# Side-chain substitutions in a minibinder against a fabid kinase domain

The chemical problem at this site is to cover a largely helical surface on which nonpolar side chains lie among charged and polar ones. A binder has to bury the former without stripping the latter of their hydrogen bonds. The target is a serine-threonine/tyrosine-protein kinase catalytic domain-containing protein from fabids, and the sequence used may be a single domain of it.

Target sequence: MLKINAKSDVYSYGVVLLEIITRKRPVDPSFTDGQHVIQWVRGHLKSKKDPVEILDPKLQGYPDTQIQEMLQALGISLLCTSNWADDRPTMKDMMALLREI

Starting binder sequence: QESIEELYIKFLLKLRRVVRSVSTFDPNDPNSVESLIEPFEDLVSAAGEFVVAVDDDDDDDDDDDDDDDDDDFVIVMYRLINFLEKYLNLLFKN

The predicted pose of the binder on its target:
């Protein structure tokens, strides 16, 4: 157990979730100035654009319930990728968060 | 004889491989669909190996005083796999 660090693993899961729901690579060629997908997402939200625009374009037009699940996954990914490890979910927190999506 | 940590790293590598395949997935291209089968089977197999290793580590005396760490990792692995499967099913419908 000392060999597995839950907080760094949670961070990795956060990046995985972002890749899935945005269909962007962590450093995607479509991003300006080589920014990371985390920075791209947070910048989009700071500019007060609709968060649905962050999601995979192929999901646009889907029923609201499915979009809400993907937006919940986006929220989880932002928690997981907090700069401070103490702000990230524990694995028990992840169990509960992922159950709802 | 892989350690629990090595099996976990193996799971993460297989997960990254599937995520890459999903990012380029086109449900209208049969080659795209077929290219997901082996990566996804490998991912599920890696998770199963981790589960077996965690169970073997717990068999010495039922005292699971911090088993929420090992069991939590297992549950999170399968919930991530379930989320990925749900996501792929959405793509197939469009």

The 94-residue minibinder meets the target mainly through its first and third helices. Each variant is compared with the parent sequence, meaning the best design up to that point. All structures and binding effects described here are computed predictions, not experimental measurements.

## 1. L12N

In predicted binding, the L12N variant is improved. Leu12, on the binder's first helix, packs against target Tyr13. Asparagine keeps this contact and adds a hydrogen bond, so its amide probably suits the partly polar tyrosine better. Binder Tyr8 also gains a hydrogen bond to target Asp9, while binder Ser23 loses its backbone bond to target Arg23. L12N is carried forward.

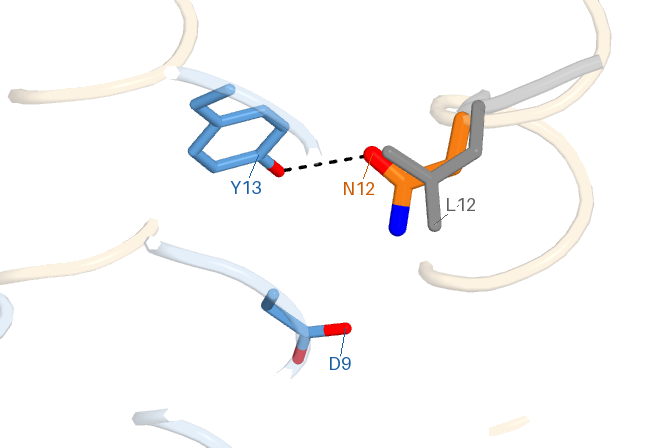
L12N near target Asp9 and Tyr13, with the old side chain in gray, the new one in orange and target residues in blue. In every panel, a dashed line is a polar contact in that particular model; a bond that most other predictions lack is treated as absent in the text.

## 2. L80W

For the L80W variant, the predicted verdict is an impaired binder. Leu80, on the third helix, rests on target Tyr13 and Leu98. Tryptophan keeps Tyr13 and reaches Val16, Leu17 and Ile20, but leaves Leu98. Binder Arg79 loses its hydrogen bond to the target backbone, and binder Phe83 loses target Ile21, suggesting that the rigid ring disturbs its neighbours. Leucine stays.

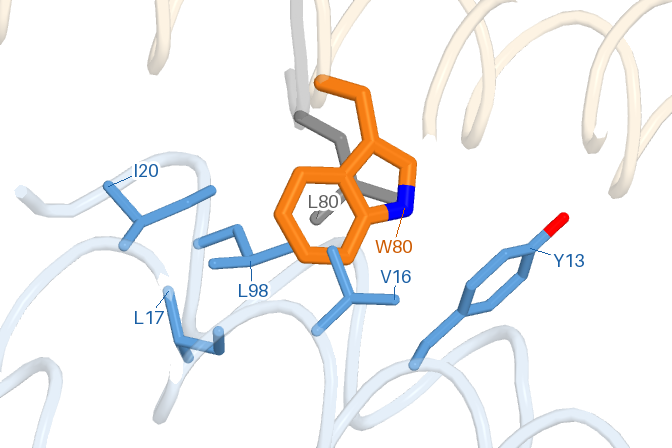
L80W with target Tyr13, Val16, Leu17, Ile20 and Leu98.

## 3. D69V

Given D69V, the variant is expected to bind about as well as the parent sequence. Asp69 lies in a binder loop with no persistent target contact, and valine only grazes target Leu2. Trading a charge for a small nonpolar group seems to matter little this far out. The substitution is not retained.

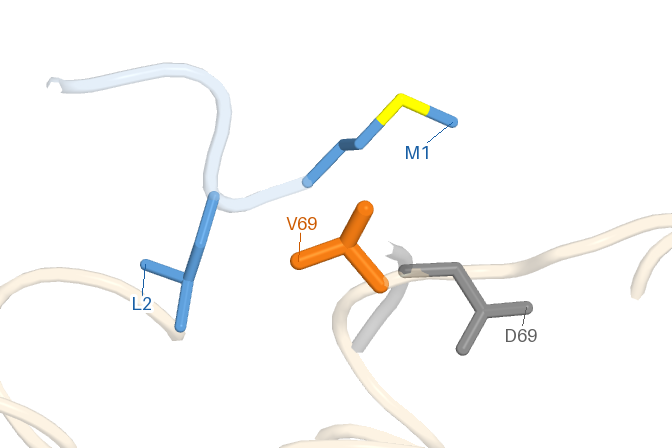
D69V near target Met1 and Leu2.

## 4. N12D

Modelled binding of the N12D variant is impaired. Aspartate resembles asparagine in shape, yet keeps neither the hydrogen bond nor the packing with target Tyr13. The salt bridge from binder Arg16 to target Glu19 also disappears. A carboxylate has no hydrogen to donate and is costly to bury, which may explain the preference for the neutral amide. Asn12 remains.

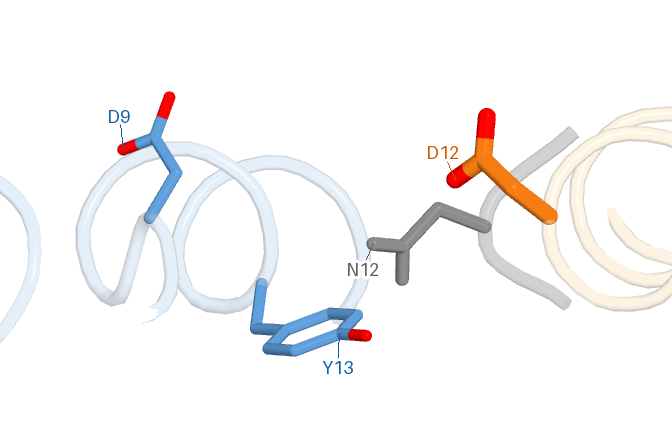
N12D beside target Asp9 and Tyr13.

## 5. L91A

The computed verdict on L91A is a weaker binder. Leu91, late in the third helix, only brushes target Arg23, Asp56 and Lys58, and alanine retains just the faint Lys58 contact. Elsewhere, some packing rearranges and hydrogen bonds are lost from binder Tyr8 to target Tyr13 and from binder Val22 to target Arg23. Leucine may help seat the binder despite its light contacts, and it is kept.

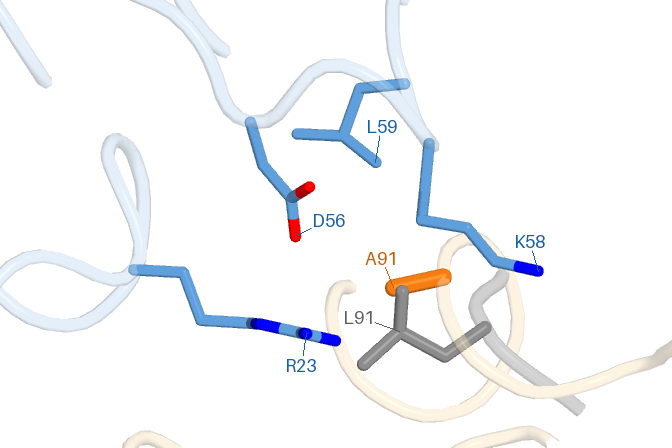
L91A with target Arg23, Asp56, Lys58 and Leu59.

## 6. L84F

With L84F, the variant is expected to fall short of the parent sequence in binding. Leu84, on the third helix, packs against target Ile20. Phenylalanine also reaches target Val16, but binder Tyr87 loses its packing on target Arg23. The ring may be too bulky to fit without shifting nearby groups. The parent sequence stands.

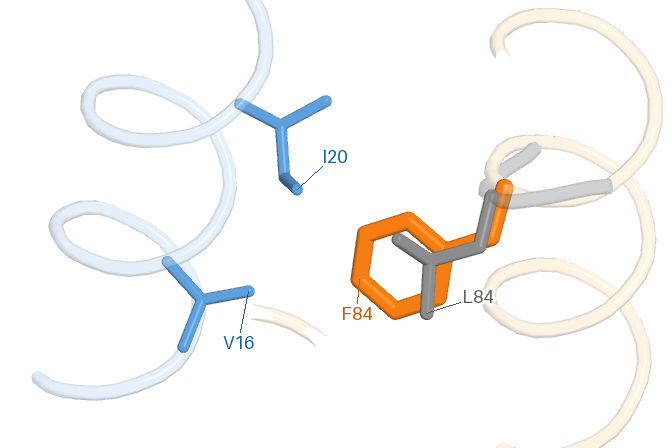
L84F beside target Val16 and Ile20.

## 7. S23V

Binding is predicted to improve in the S23V variant. Ser23, at the end of the binder's first helix, makes only glancing contact with target Arg23 and Arg25. Valine packs against target Glu19 and Arg23. Both charged side chains have hydrocarbon stems, which a small nonpolar group can plausibly cover while leaving their tips in water. S23V joins L12N in the parent sequence.

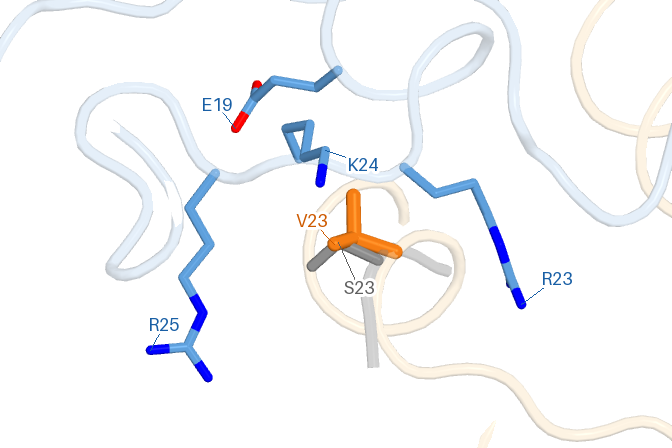
S23V with target Glu19, Arg23, Lys24 and Arg25.

## 8. R79D

For R79D, the prediction is an impaired binder. Arg79, on the third helix, hydrogen-bonds to the backbone of target Met95 and packs on Leu98 and Arg99, despite sharing the latter's positive charge. Aspartate turns this pairing into a salt bridge but gives up the backbone bond, and binder Asp72, Val76 and Tyr87 each lose some packing. These losses apparently outweigh the better charge match, so arginine stays.

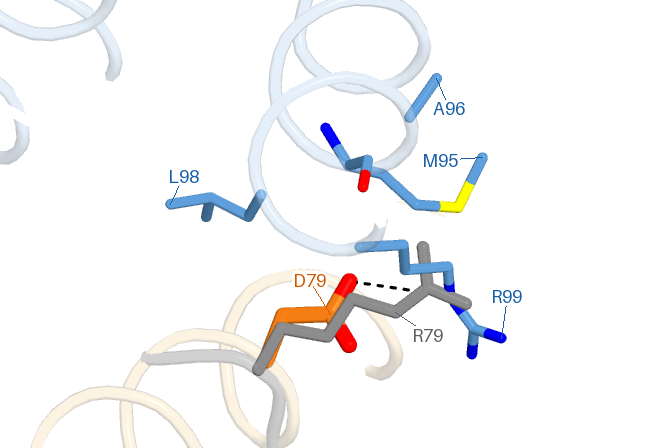
R79D with target Met95, Ala96, Leu98 and Arg99.

## 9. L80F

Given L80F, the variant is expected to bind far less well than the parent sequence. Phenylalanine keeps leucine's contacts with target Tyr13 and Leu98 and adds Val16, Leu17 and Met94, but binder Val76 loses target Met94 and Met95. As with tryptophan, an aromatic ring seems to gain contacts at its neighbours' expense. Size alone cannot be the reason, since the larger tryptophan does less harm. Leu80 is retained.

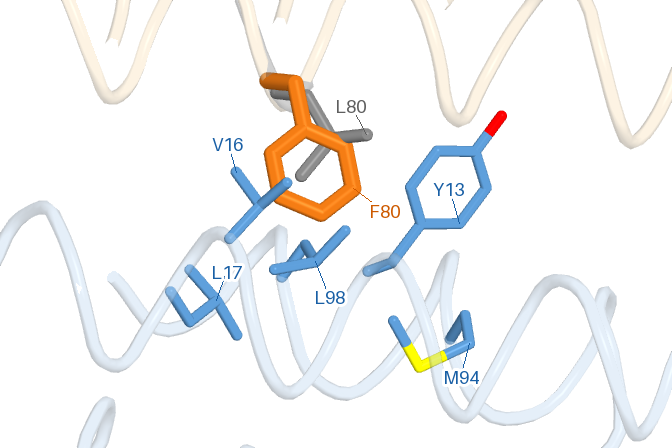
L80F with target Tyr13, Val16, Leu17, Met94 and Leu98.

## 10. L15H

Predicted binding of the L15H variant is severely impaired. Leu15, on the first helix, packs against target Tyr13 and Val16. With histidine, the binder cannot be placed reliably on the target, so its new contacts are unknown. A polar imidazole is presumably a poor replacement on this nonpolar patch. Leucine stays.

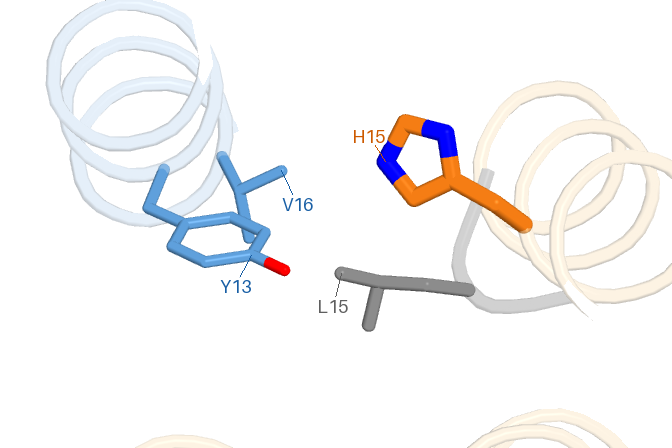
L15H, laid onto the parent sequence's pose, beside target Tyr13 and Val16.

## 11. F83I

The modelled verdict on F83I is a much weaker binder. Phe83, on the third helix, sits among target Leu17, Ile20, Ile21, Met70, Ala73 and Ile101. The isoleucine variant yields no trustworthy bound arrangement. Although still hydrophobic, the smaller, branched side chain probably cannot fill the space that the ring spans. Phe83 is kept.

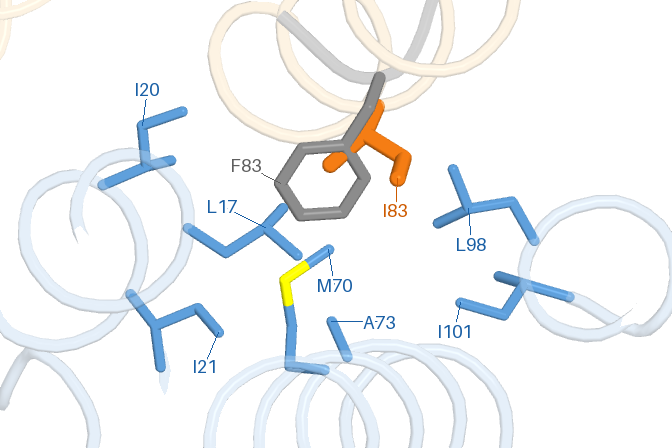
F83I with target Leu17, Ile20, Ile21, Met70, Ala73, Leu98 and Ile101.

## 12. V76P

With V76P, binding is expected to fall far below that of the parent sequence. Val76, on the third helix, packs on target Tyr13, Met91, Met94 and Met95, whereas proline holds only Met91 and Met95. Binder Phe50, Asp72 and Phe73 also lose packing. Proline lacks the backbone NH used in helical hydrogen bonding and may distort this stretch. Valine remains.

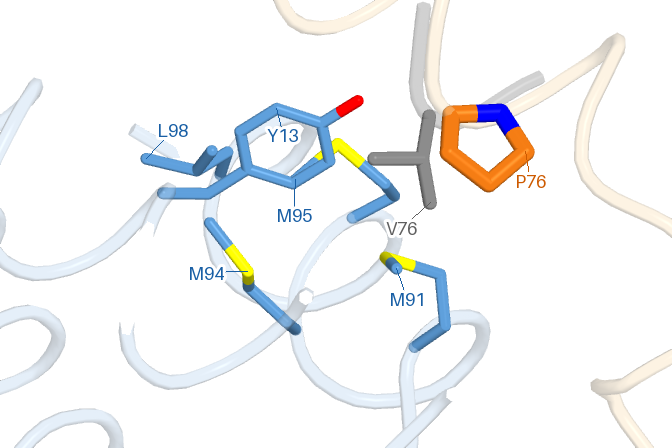
V76P with target Tyr13, Met91, Met94, Met95 and Leu98.

## 13. R79K

In computed binding, the R79K variant is greatly impaired. Lysine keeps the positive charge and the packing on target Leu98 and Arg99, but loses the hydrogen bond to the Met95 backbone. Binder Phe73 also leaves target Ala6. Aspartate loses the same bond, which points to a role for arginine's guanidinium beyond charge. Lysine may fare worse than aspartate because it forms no compensating salt bridge. Arg79 stays.

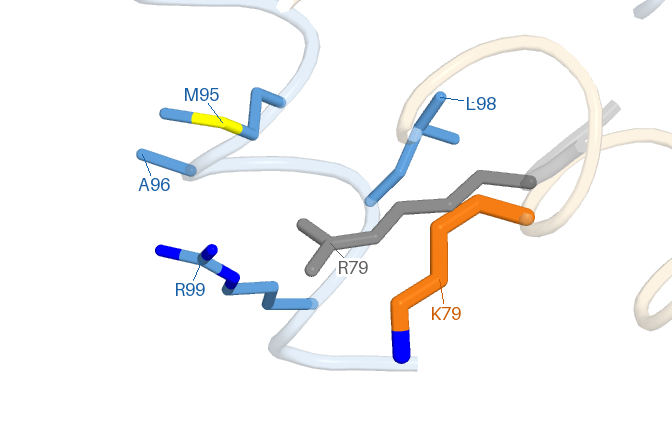
R79K with target Met95, Ala96, Leu98 and Arg99.

## 14. Y87L

For Y87L, the predicted verdict is an improved binder. Tyr87, on the third helix, hydrogen-bonds to target Asp56 and the Ile20 backbone, and packs on Ile20, Arg23, Asp56 and Met70. Leucine gives up the hydrogen bonds and settles among target Ile20, Ile21, Leu59 and Met70. Binder Phe83 loses Met70, but binder Val22, Val23 and Phe25 gain packing on target Ile20, Lys24 and Arg23, respectively. A compact nonpolar fit seems worth more here than the hydroxyl's bonds. Y87L is carried forward.

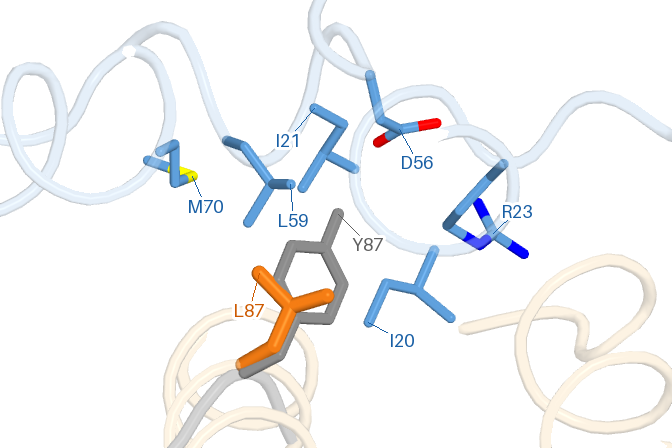
Y87L with target Ile20, Ile21, Arg23, Asp56, Leu59 and Met70.

## 15. V22I

Given V22I, the variant is expected to fall well short of the parent sequence in binding. Val22, late in the first helix, packs on target Ile20 and hydrogen-bonds through its backbone to target Arg23. Isoleucine packs on both but loses that bond. Its extra carbon may push the binder backbone out of position. Valine is retained.

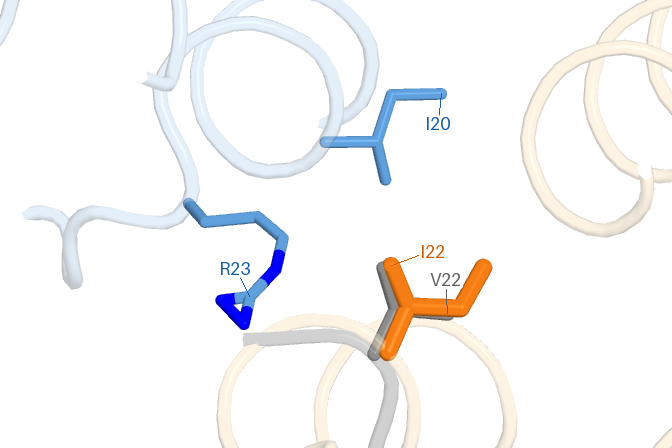
V22I beside target Ile20 and Arg23.

## 16. V18A

Binding is predicted to be strongly impaired in the V18A variant. Neither side chain at this first-helix position keeps in contact with the target, so direct contacts do not explain the result. However, binder Tyr8, Val22 and Phe25 lose packing on target Leu2, Ile20 and Arg23, respectively. Val18 may support the binder's own fold, and it is kept.

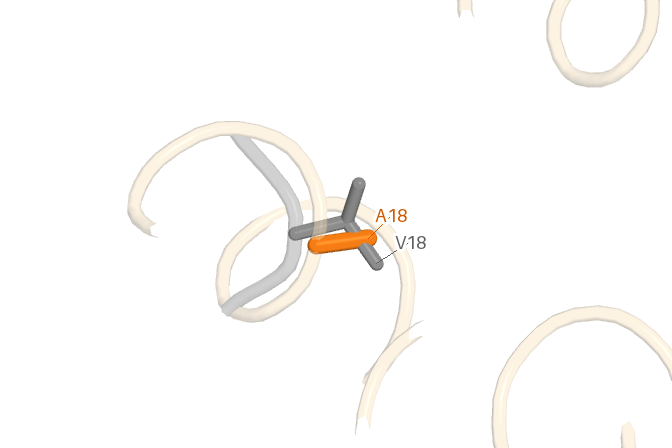
V18A, with no target residue close enough to be drawn.

## 17. L90I

The computed verdict on L90I is a markedly poorer binder. Leu90, late in the third helix, packs on target Tyr62 and Gln66, with a backbone hydrogen bond to Tyr62. Isoleucine keeps the Tyr62 interactions but trades Gln66 for Leu59. Binder Arg16 gains packing on target Val16, while binder Phe25 leaves target Arg23 and binder Arg79 loses its bond to the target backbone. Branching nearer the main chain may shift how the helix sits. Leucine stays.

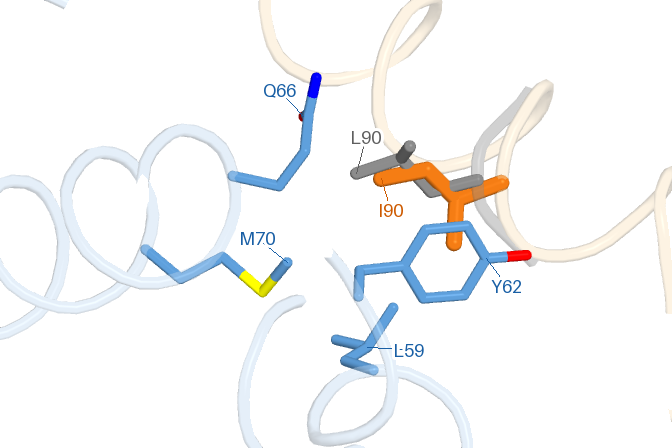
L90I with target Leu59, Tyr62, Gln66 and Met70.

## 18. R16H

With R16H, the variant is expected to bind less well than the parent sequence. Arg16, on the binder's first helix, forms a salt bridge with target Glu19. Histidine, shorter and mostly neutral, loses the bridge and merely skims target Val16, which probably accounts for the decline. Arginine is retained.

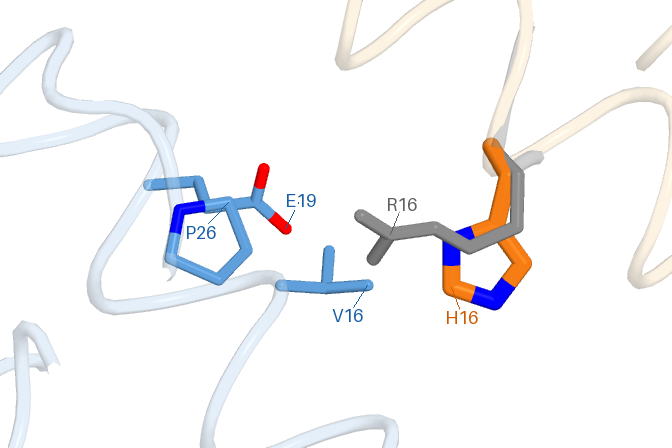
R16H with target Val16, Glu19 and Pro26.

## Final design and preferences of the target

The best design is L12N/S23V/Y87L. It is predicted to bind far better than the starting sequence, and its interface is modelled with confidence.

Final binder sequence: QESIEELYIKFNLKLRRVVRSVVTFDPNDPNSVESLIEPFEDLVSAAGEFVVAVDDDDDDDDDDDDDDDDDDFVIVMYRLINFLEKLLNLLFKN

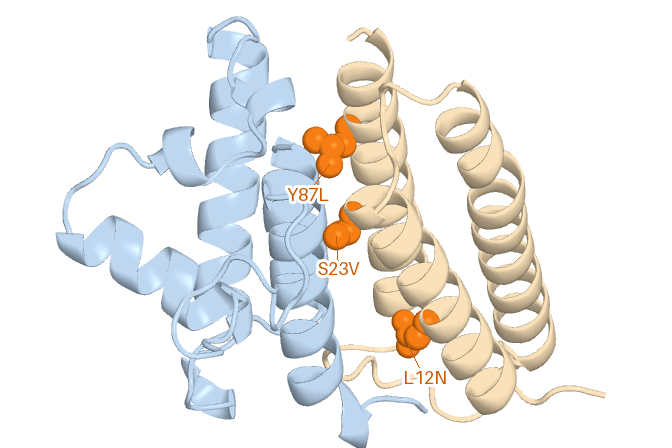
The whole final complex, with the target in pale blue, the binder in pale orange and side chains that differ from the start as orange spheres.

The predictions favor a nonpolar core of closely fitted side chains. On the binder's third helix, this means a phenylalanine at 83 against target Leu17, Ile20, Ile21, Ala73 and Ile101, valine at 76 against the target's methionines, and leucines at 80, 84, 87, 90 and 91. On the first helix, the models prefer leucine at 15 and valines at 22 and 23, with Val18 as likely internal support.

Around this core, they favor specific polar groups on the binder: a neutral amide at 12 for target Tyr13, arginine at 16 for target Glu19, and arginine at 79 for the target Met95 backbone. Loop position 69 appears indifferent between aspartate and valine.

The predictions argue against aromatic rings at binder positions 80 and 84, histidine at 15 or 16, aspartate at 12, proline at 76, and smaller side chains at 18, 83 or 91. Even the conservative V22I, R79K and L90I carry large predicted penalties, so this target appears to reward exact shape and hydrogen-bond geometry over general chemical similarity or added contacts.